# Shaping a minibinder against a STAS domain

Our target is a STAS domain-containing protein from Gammaproteobacteria.

Target sequence, possibly one domain of the protein: MKLIFDETSKRILVAGELSFDTAVSGIDMTKELFAETALLDVDLGEVTHSDSAGLALLIEWMRQAQQLNKPIRFFNMPAQMLAMAEASGLEELLPLQ

Starting minibinder: MSFRMLEFIDIAIALVALVVKNRGEKERFEKISKVAEKRKKGELTSESLEILAELLEHVAEIFKEQGSYDDSDEAKKAVKKIRAA

Folding the sequences together gives this model.
């Protein structure tokens, strides 16, 4: 999993695989980035694969954003990830754009 | 167990792991990691599910202590769902 702030879109680009291991090892990666970024617009369009741990990561990112008193929005969620969110009853809880 | 319930379980396992790792709670992280390994192998038992439920209750208390009351309530609902499975 890679996280890059894109100067053109002003979004945080998430790329690669979201799995248990990548989400767990990468949870500290967002702490400083979220604190330093004024607008938490997270673009999931380059996510190549996700399991249920990817959804858990988005939930924890929402909590981190709340702790920072910042709104968060998710863009370009892959269709398979959206299907998992719907099956789990989470699509209405996530700030999907 | 249904596919939808298993997906819910997988989300709960990962959420617990992320929260306790972020807090540096090594013993609880080892416990949830063992639950995750058993899930990956298709070896979940009633004992594993109760360990998950207990850890998720702990996560609900963490959320409450941090003022994340809606998240705490959702975690408590998840505990009830897991114990009813």
């Amino acid at each position: 999993m890679k996280l890059i702030f894109d100067e053109t879109s002003k979004r945080i680009l998430v790329a690669g695989e979201l799995s248990f291991d990548t989400a767990v090892s990468g949870i500290d990666m967002t702490k400083e980035l979220f604190a330093e970024t004024a607008l938490l617009d997270v673009d999931l369009g380059e996510v190549t694969h996700s399991d249920s741990a990817g959804l858990a990561l988005l939930i924890e990112w929402m909590r981190q954003a709340q702790q920072l008193n910042k709104p968060i929005r998710f863009f370009n969620m892959p269709a398979q990830m959206l299907a998992m969110a719907e099956a789990s009853g989470l699509e209405e809880l996530l700030p999907l754009q | 167990m249904s596919f939808r319930m298993l997906e819910f379980i997988d989300i709960a396992i990962a959420l617990v792991a992320l929260v306790v790792k972020n807090r540096g709670e090594k013993e609880r992280f080892e416990k949830i990691s063992k639950v995750a390994e058993k899930r990956k192998k298709g070896e979940l038992t009633s004992e594993s599910l109760e360990i998950l439920a207990e850890l998720l209750e702990h996560v609900a208390e963490i959320f409450k202590e941090q003022g994340s009351y809606d998240d705490s309530d959702e975690a408590k609902k998840a505990v009830k769902k897991i114990r009813a499975a």

Every structure and effect described here is computed by a prediction model rather than measured, and real binding may differ.

## Along the binder's first helix

We begin with three mutations in the binder's first helix, E7R, L18V and N22Q, and computed binding goes down. Originally, L18 nestles against the target's A23, V24, I27, A56 and L57, while E7 and N22 only graze the surface. The variant cannot be placed reliably, so we have no new contacts to read. Valine may be too short for that hydrophobic patch, but any of the three mutations could be responsible. We keep the starting design.

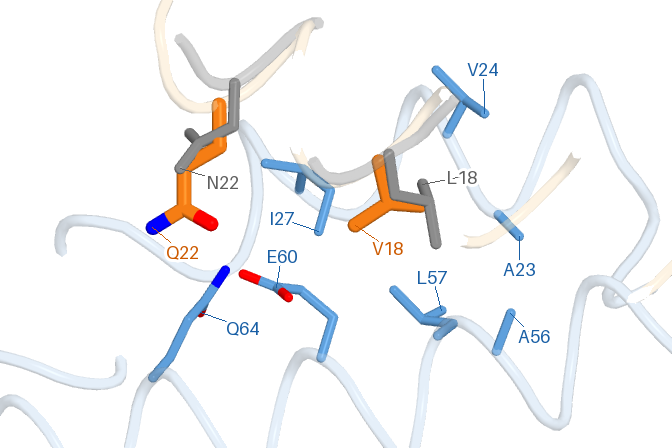
L18V and N22Q near target A23, V24, I27, A56 and L57, with old side chains in gray, new ones in orange and target residues in blue. In every panel, a dashed line is a polar contact in that particular model; the description keeps to bonds found in a majority of the models.

The next step combines E7M, I11F and E74Y, and the predicted effect is strongly positive. M7 rests on target M84 and makes a backbone hydrogen bond with S52. F11 retains isoleucine's contacts with target L55 and L90, and trades S52 for A56 and I59. Where E74 had no lasting partner, Y74 lies against the target's L90 and L93 and hydrogen-bonds to its backbone at S88. Together they plausibly cover more nonpolar surface. This becomes the current lead.

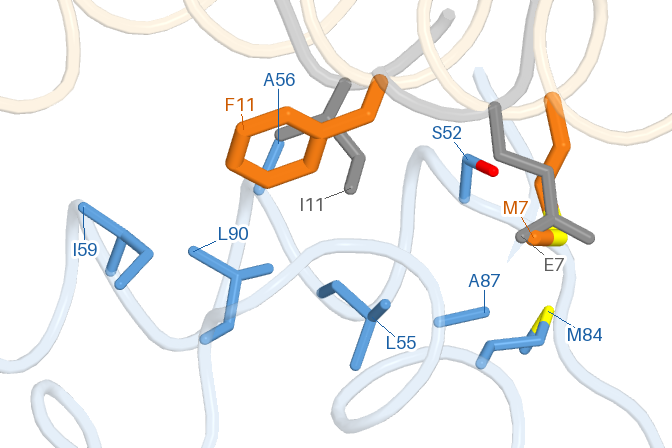
I11F and E7M among target S52, L55, A56, I59, M84 and L90.

## Across the neighboring helices

With K21D and F63K, the design is predicted to bind worse. K21 touched target V24 and I27 and formed a salt bridge with D28; aspartate meets target F20 instead. In the binder's third helix, F63 lay against target R63, and lysine now puts one positive charge beside another. Either change of charge could hurt, and we keep neither.

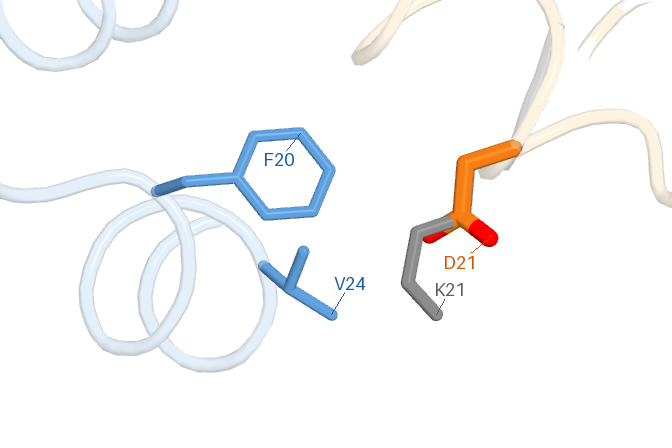
K21D near target F20 and V24, with the old binder overlaid on the new pose.

Y74L, alone in the fourth helix, is inferior by the score. Leucine still reaches target L90, but loses L93 and the hydrogen bond to the S88 backbone. Being hydrophobic seems insufficient here: tyrosine also offers reach and a hydroxyl group. Y74 stays.

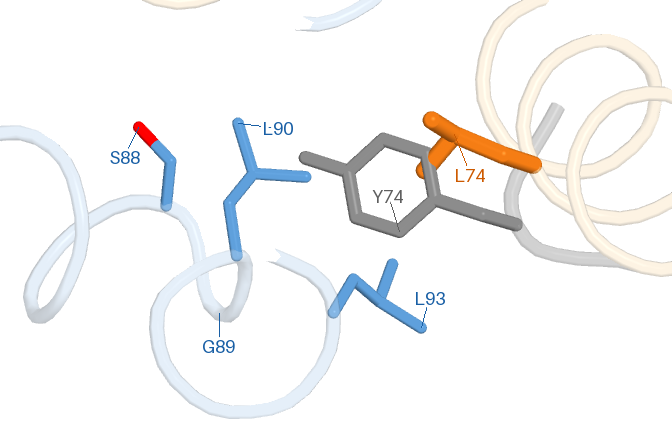
Y74L beside target S88, G89, L90 and L93.

In the second helix, K40T has a negative predicted effect. Lysine only brushed target D21, and threonine has no persistent partner, so the local contacts explain little. Among shifts elsewhere, binder N22 loses a hydrogen bond to target E60, which may contribute. We retain K40.

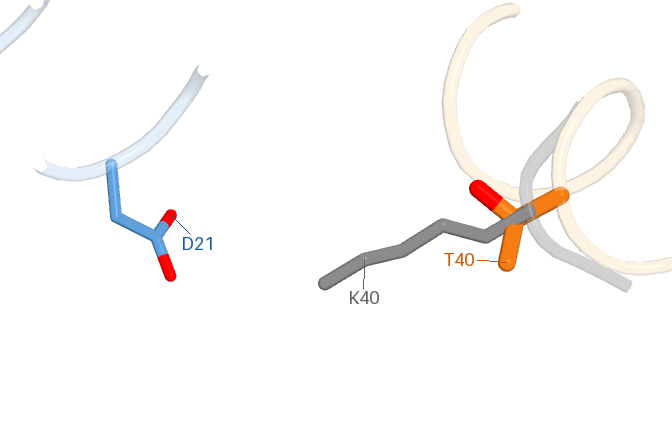
K40T and target D21.

## The hydrophobic center and its rim

Back in the first helix, F11S sends computed binding sharply down. The phenylalanine ring sat among target L55, A56, I59 and L90. Serine exchanges all that for a hydrogen bond to target S88, and the salt bridge from binder K21 to target D28 also disappears. A small polar group probably leaves this pocket underfilled, so F11 remains.

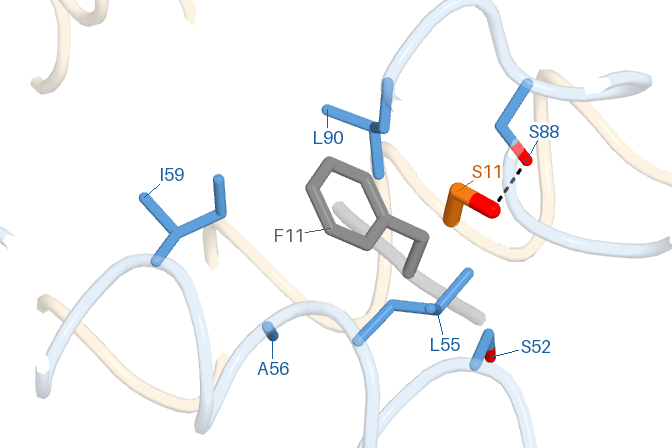
F11S amid target L55, A56, I59, S88 and L90.

Now take N22L, which is predicted to bind far better. Asparagine touched target I27 and hydrogen-bonded to E60; leucine gives up that bond and packs against both residues. Remember that glutamate has a nonpolar stem beneath its charged tip. That stem and I27 apparently make a good seat for leucine, though other contacts along the helix shift too. L22 joins the current lead.

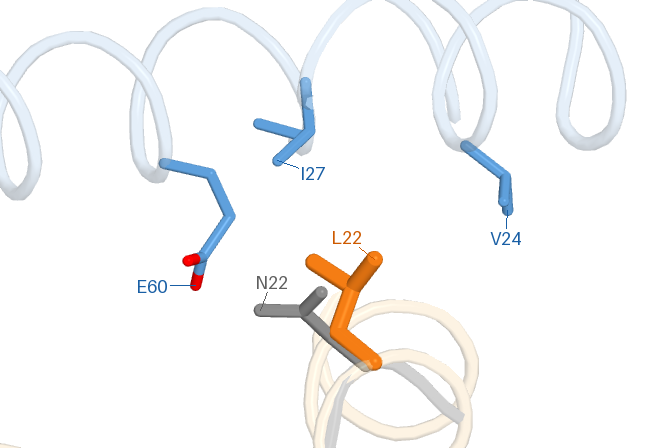
N22L near target V24, I27 and E60, with the old binder overlaid on the new pose.

Together, L18Y, S68Q and Y74S are predicted to be severely damaging. In the current lead, L18 contacts target F20, A23, V24, A56 and E60, while the binder's loop residue S68 touches target R63 and hydrogen-bonds to target Q66. The variant yields no trustworthy arrangement of the complex. Crowding at position 18 and removal of the Y74 ring are reasonable suspects, but we cannot separate the effects. We discard all three mutations.

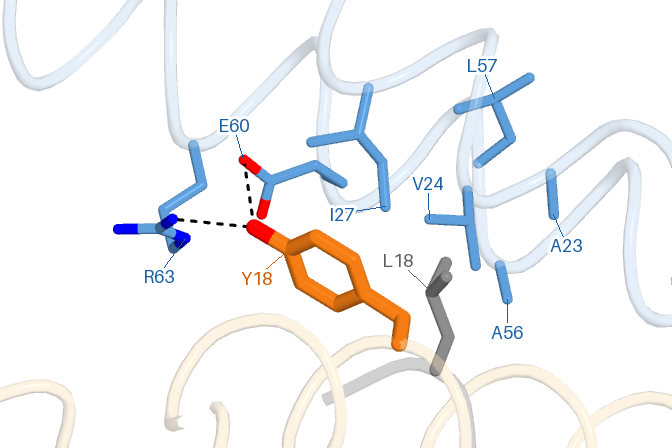
L18Y with target A23, V24, I27, A56, L57 and E60.

F11M is far inferior by the score. Methionine touches target L55, A56, S88 and L90, just as phenylalanine does, so the contact partners do not explain the drop. Perhaps a rigid, flat ring fills the space better than a flexible chain. We stay with phenylalanine.

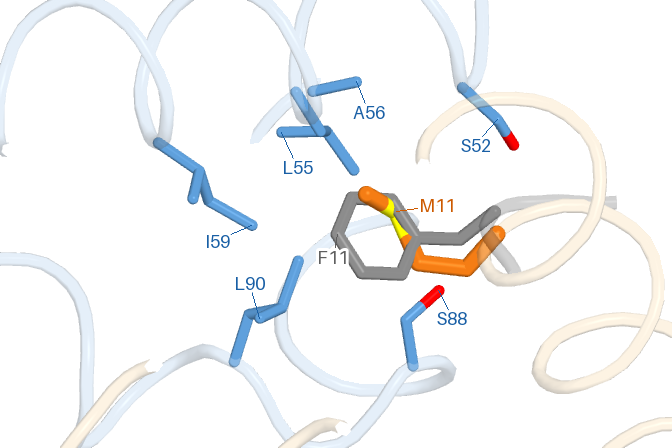
F11M among target L55, A56, S88 and L90.

With L22G, computed binding goes down steeply. The packing against target I27 and E60 vanishes from this position, leaving only a glancing approach to target K31. Glycine also tends to destabilize helices, which may add to the cost. Leucine is retained.

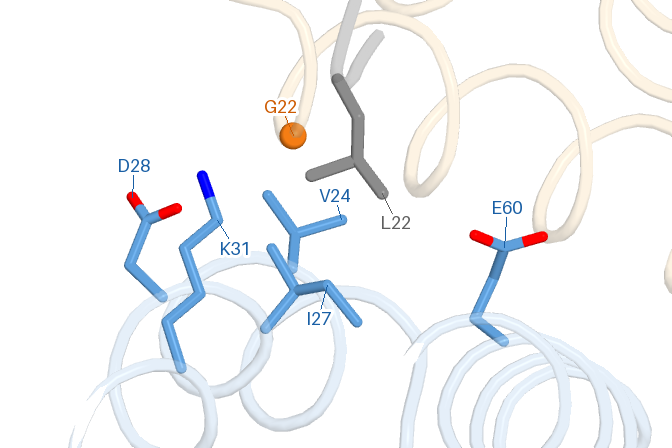
L22G near target I27, K31 and E60.

## The edges of the contact surface

M7L is predicted to be tolerated, with essentially no change. Methionine contacts target M84 and A87, whereas leucine touches only A87. This suggests that the M84 contact contributes little. With nothing gained, the current lead keeps M7.

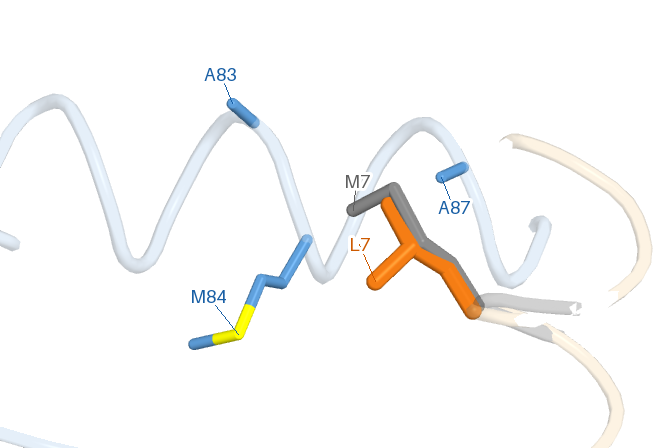
M7L beside target A83, M84 and A87.

For F29E, in the second helix, the predicted effect is neutral. Phenylalanine leaned on target F20, and glutamate makes no consistent contact. This pairing of aromatic rings seems dispensable, perhaps because the binder's first helix also covers F20. We carry on with F29.

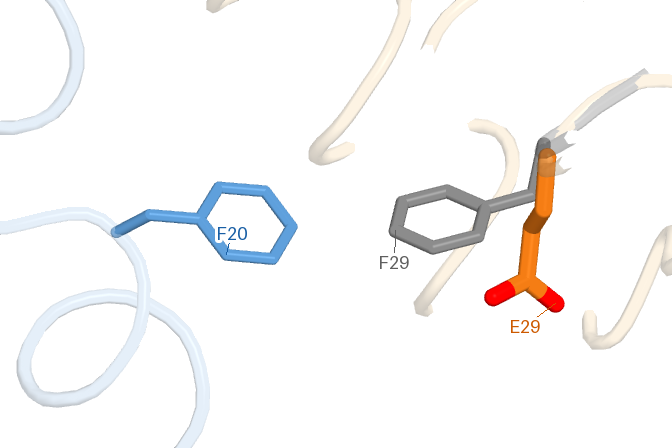
F29E and target F20.

## Where the first, third and fourth helices meet the target

Pairing F8Y with Y74L gives a design predicted to bind much worse. F8 rested on target S88, which tyrosine hardly reaches. L74 contacts target I59 and L90, but again lacks L93 and the hydrogen bond to the S88 backbone. Y74L was already unfavorable alone; since the current lead has changed in between, we cannot assign the larger drop to F8Y. Neither is kept.

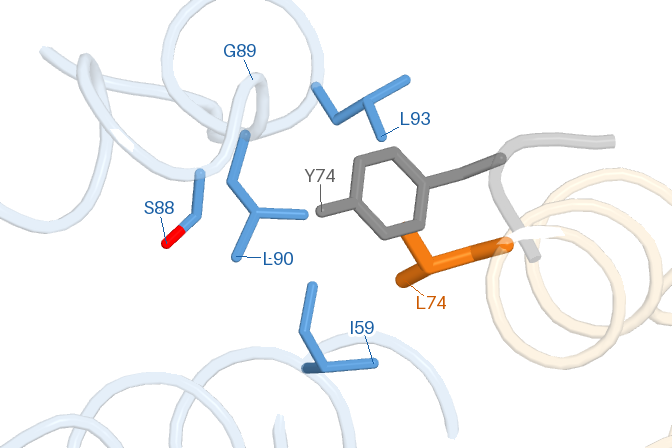
Y74L with target I59, S88, L90 and L93.

The next step, F63Y with D71I, is predicted to be advantageous. Y63 preserves the ring's contact with target R63 and adds a hydrogen bond to E60. In the fourth helix, D71 only skimmed the target, whereas isoleucine settles against its I59, M62 and R63. Nearby, binder D70 gains contacts with target Q66 and L93. Both the added hydroxyl and the nonpolar packing could help, and the pair enters the current lead.

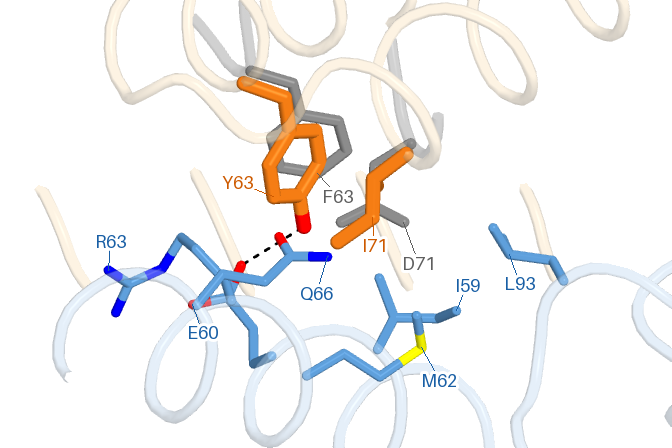
D71I and F63Y against target I59, E60, M62 and R63.

When we combine R4H, F11W and D70R, computed binding goes down. H4 still touches target A87 but loses arginine's hydrogen bond to the E86 backbone. Of the target pocket around F11, tryptophan retains only L90, suggesting that it is too bulky. R70 exchanges a hydrogen bond to target Q66 for bonds to the backbone of target E92 and L93. The pocket is a likely source of the loss, though this step does not isolate it. The current lead stands.

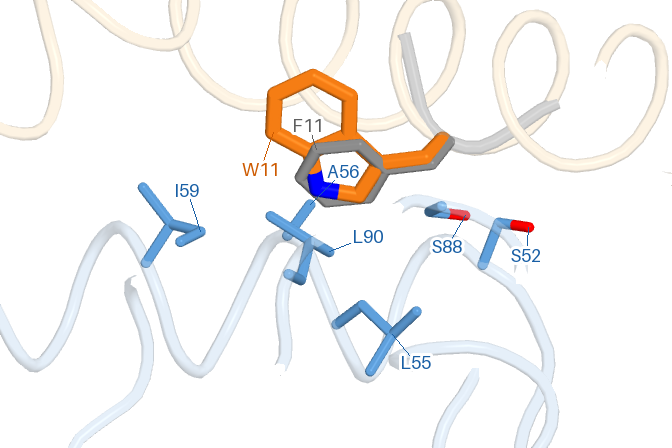
F11W with target L55, A56, I59, S88 and L90.

F8N with A17E leaves computed binding about level. N8 stays against target S88 and adds a hydrogen bond to the A87 backbone, while E17 touches target F20 as alanine did. These first-helix positions appear to accept polar side chains, at least together. Neither mutation is carried forward.

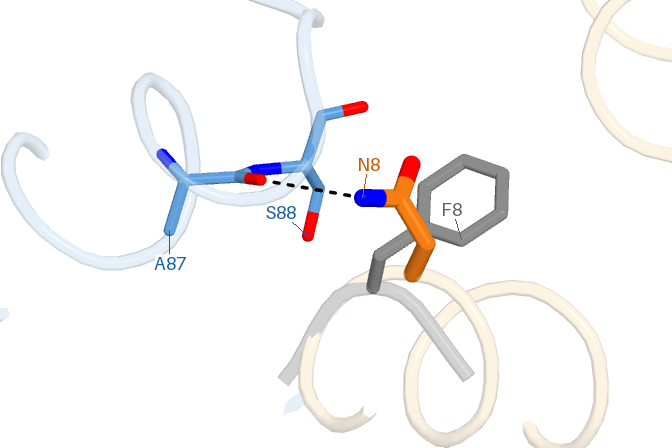
F8N beside target A87 and S88.

## The interface as a whole

The best design of the series carries E7M, I11F, N22L, F63Y, D71I and E74Y. It is predicted to bind far better than the start, and its interface is modelled with confidence.

Its sequence: MSFRMLMFIDFAIALVALVVKLRGEKERFEKISKVAEKRKKGELTSESLEILAELLEHVAEIYKEQGSYDISDYAKKAVKKIRAA

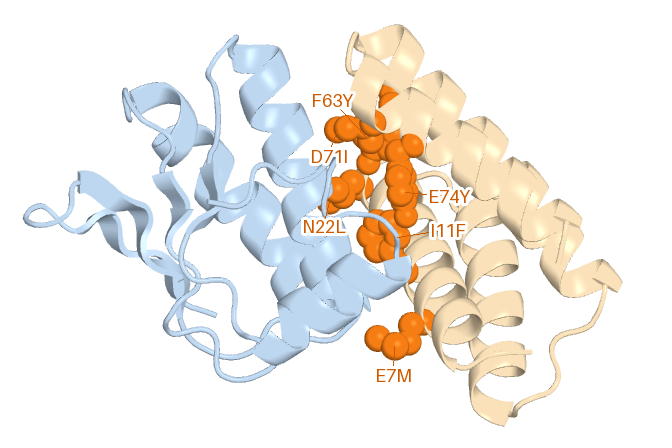
The whole complex, with the target in pale blue, the binder in pale orange and side chains that differ from the start as orange spheres.

So what does this target want? The predictions favor a hydrophobic face on the binder's first helix, with phenylalanine at 11 among target L55, A56, I59 and L90, and leucine at 22 against target I27 and E60. They also favor tyrosine at binder position 74, which covers target L90 and L93 while bonding to the S88 backbone. Single mutations support each of these choices. Combined mutations suggest keeping the binder's L18 against target A23 and V24, and pairing tyrosine at 63 with isoleucine at 71 around target R63. Binder positions 7, 8, 17 and 29 look more forgiving.

The predictions argue against serine or methionine at 11, glycine at 22, leucine at 74 and, for unclear reasons, threonine at 40. With less certainty, they disfavor tryptophan at 11, a negative charge at 21 and a positive charge at 63. On this surface, hydrogen bonds seem most useful when the side chain making them also packs well.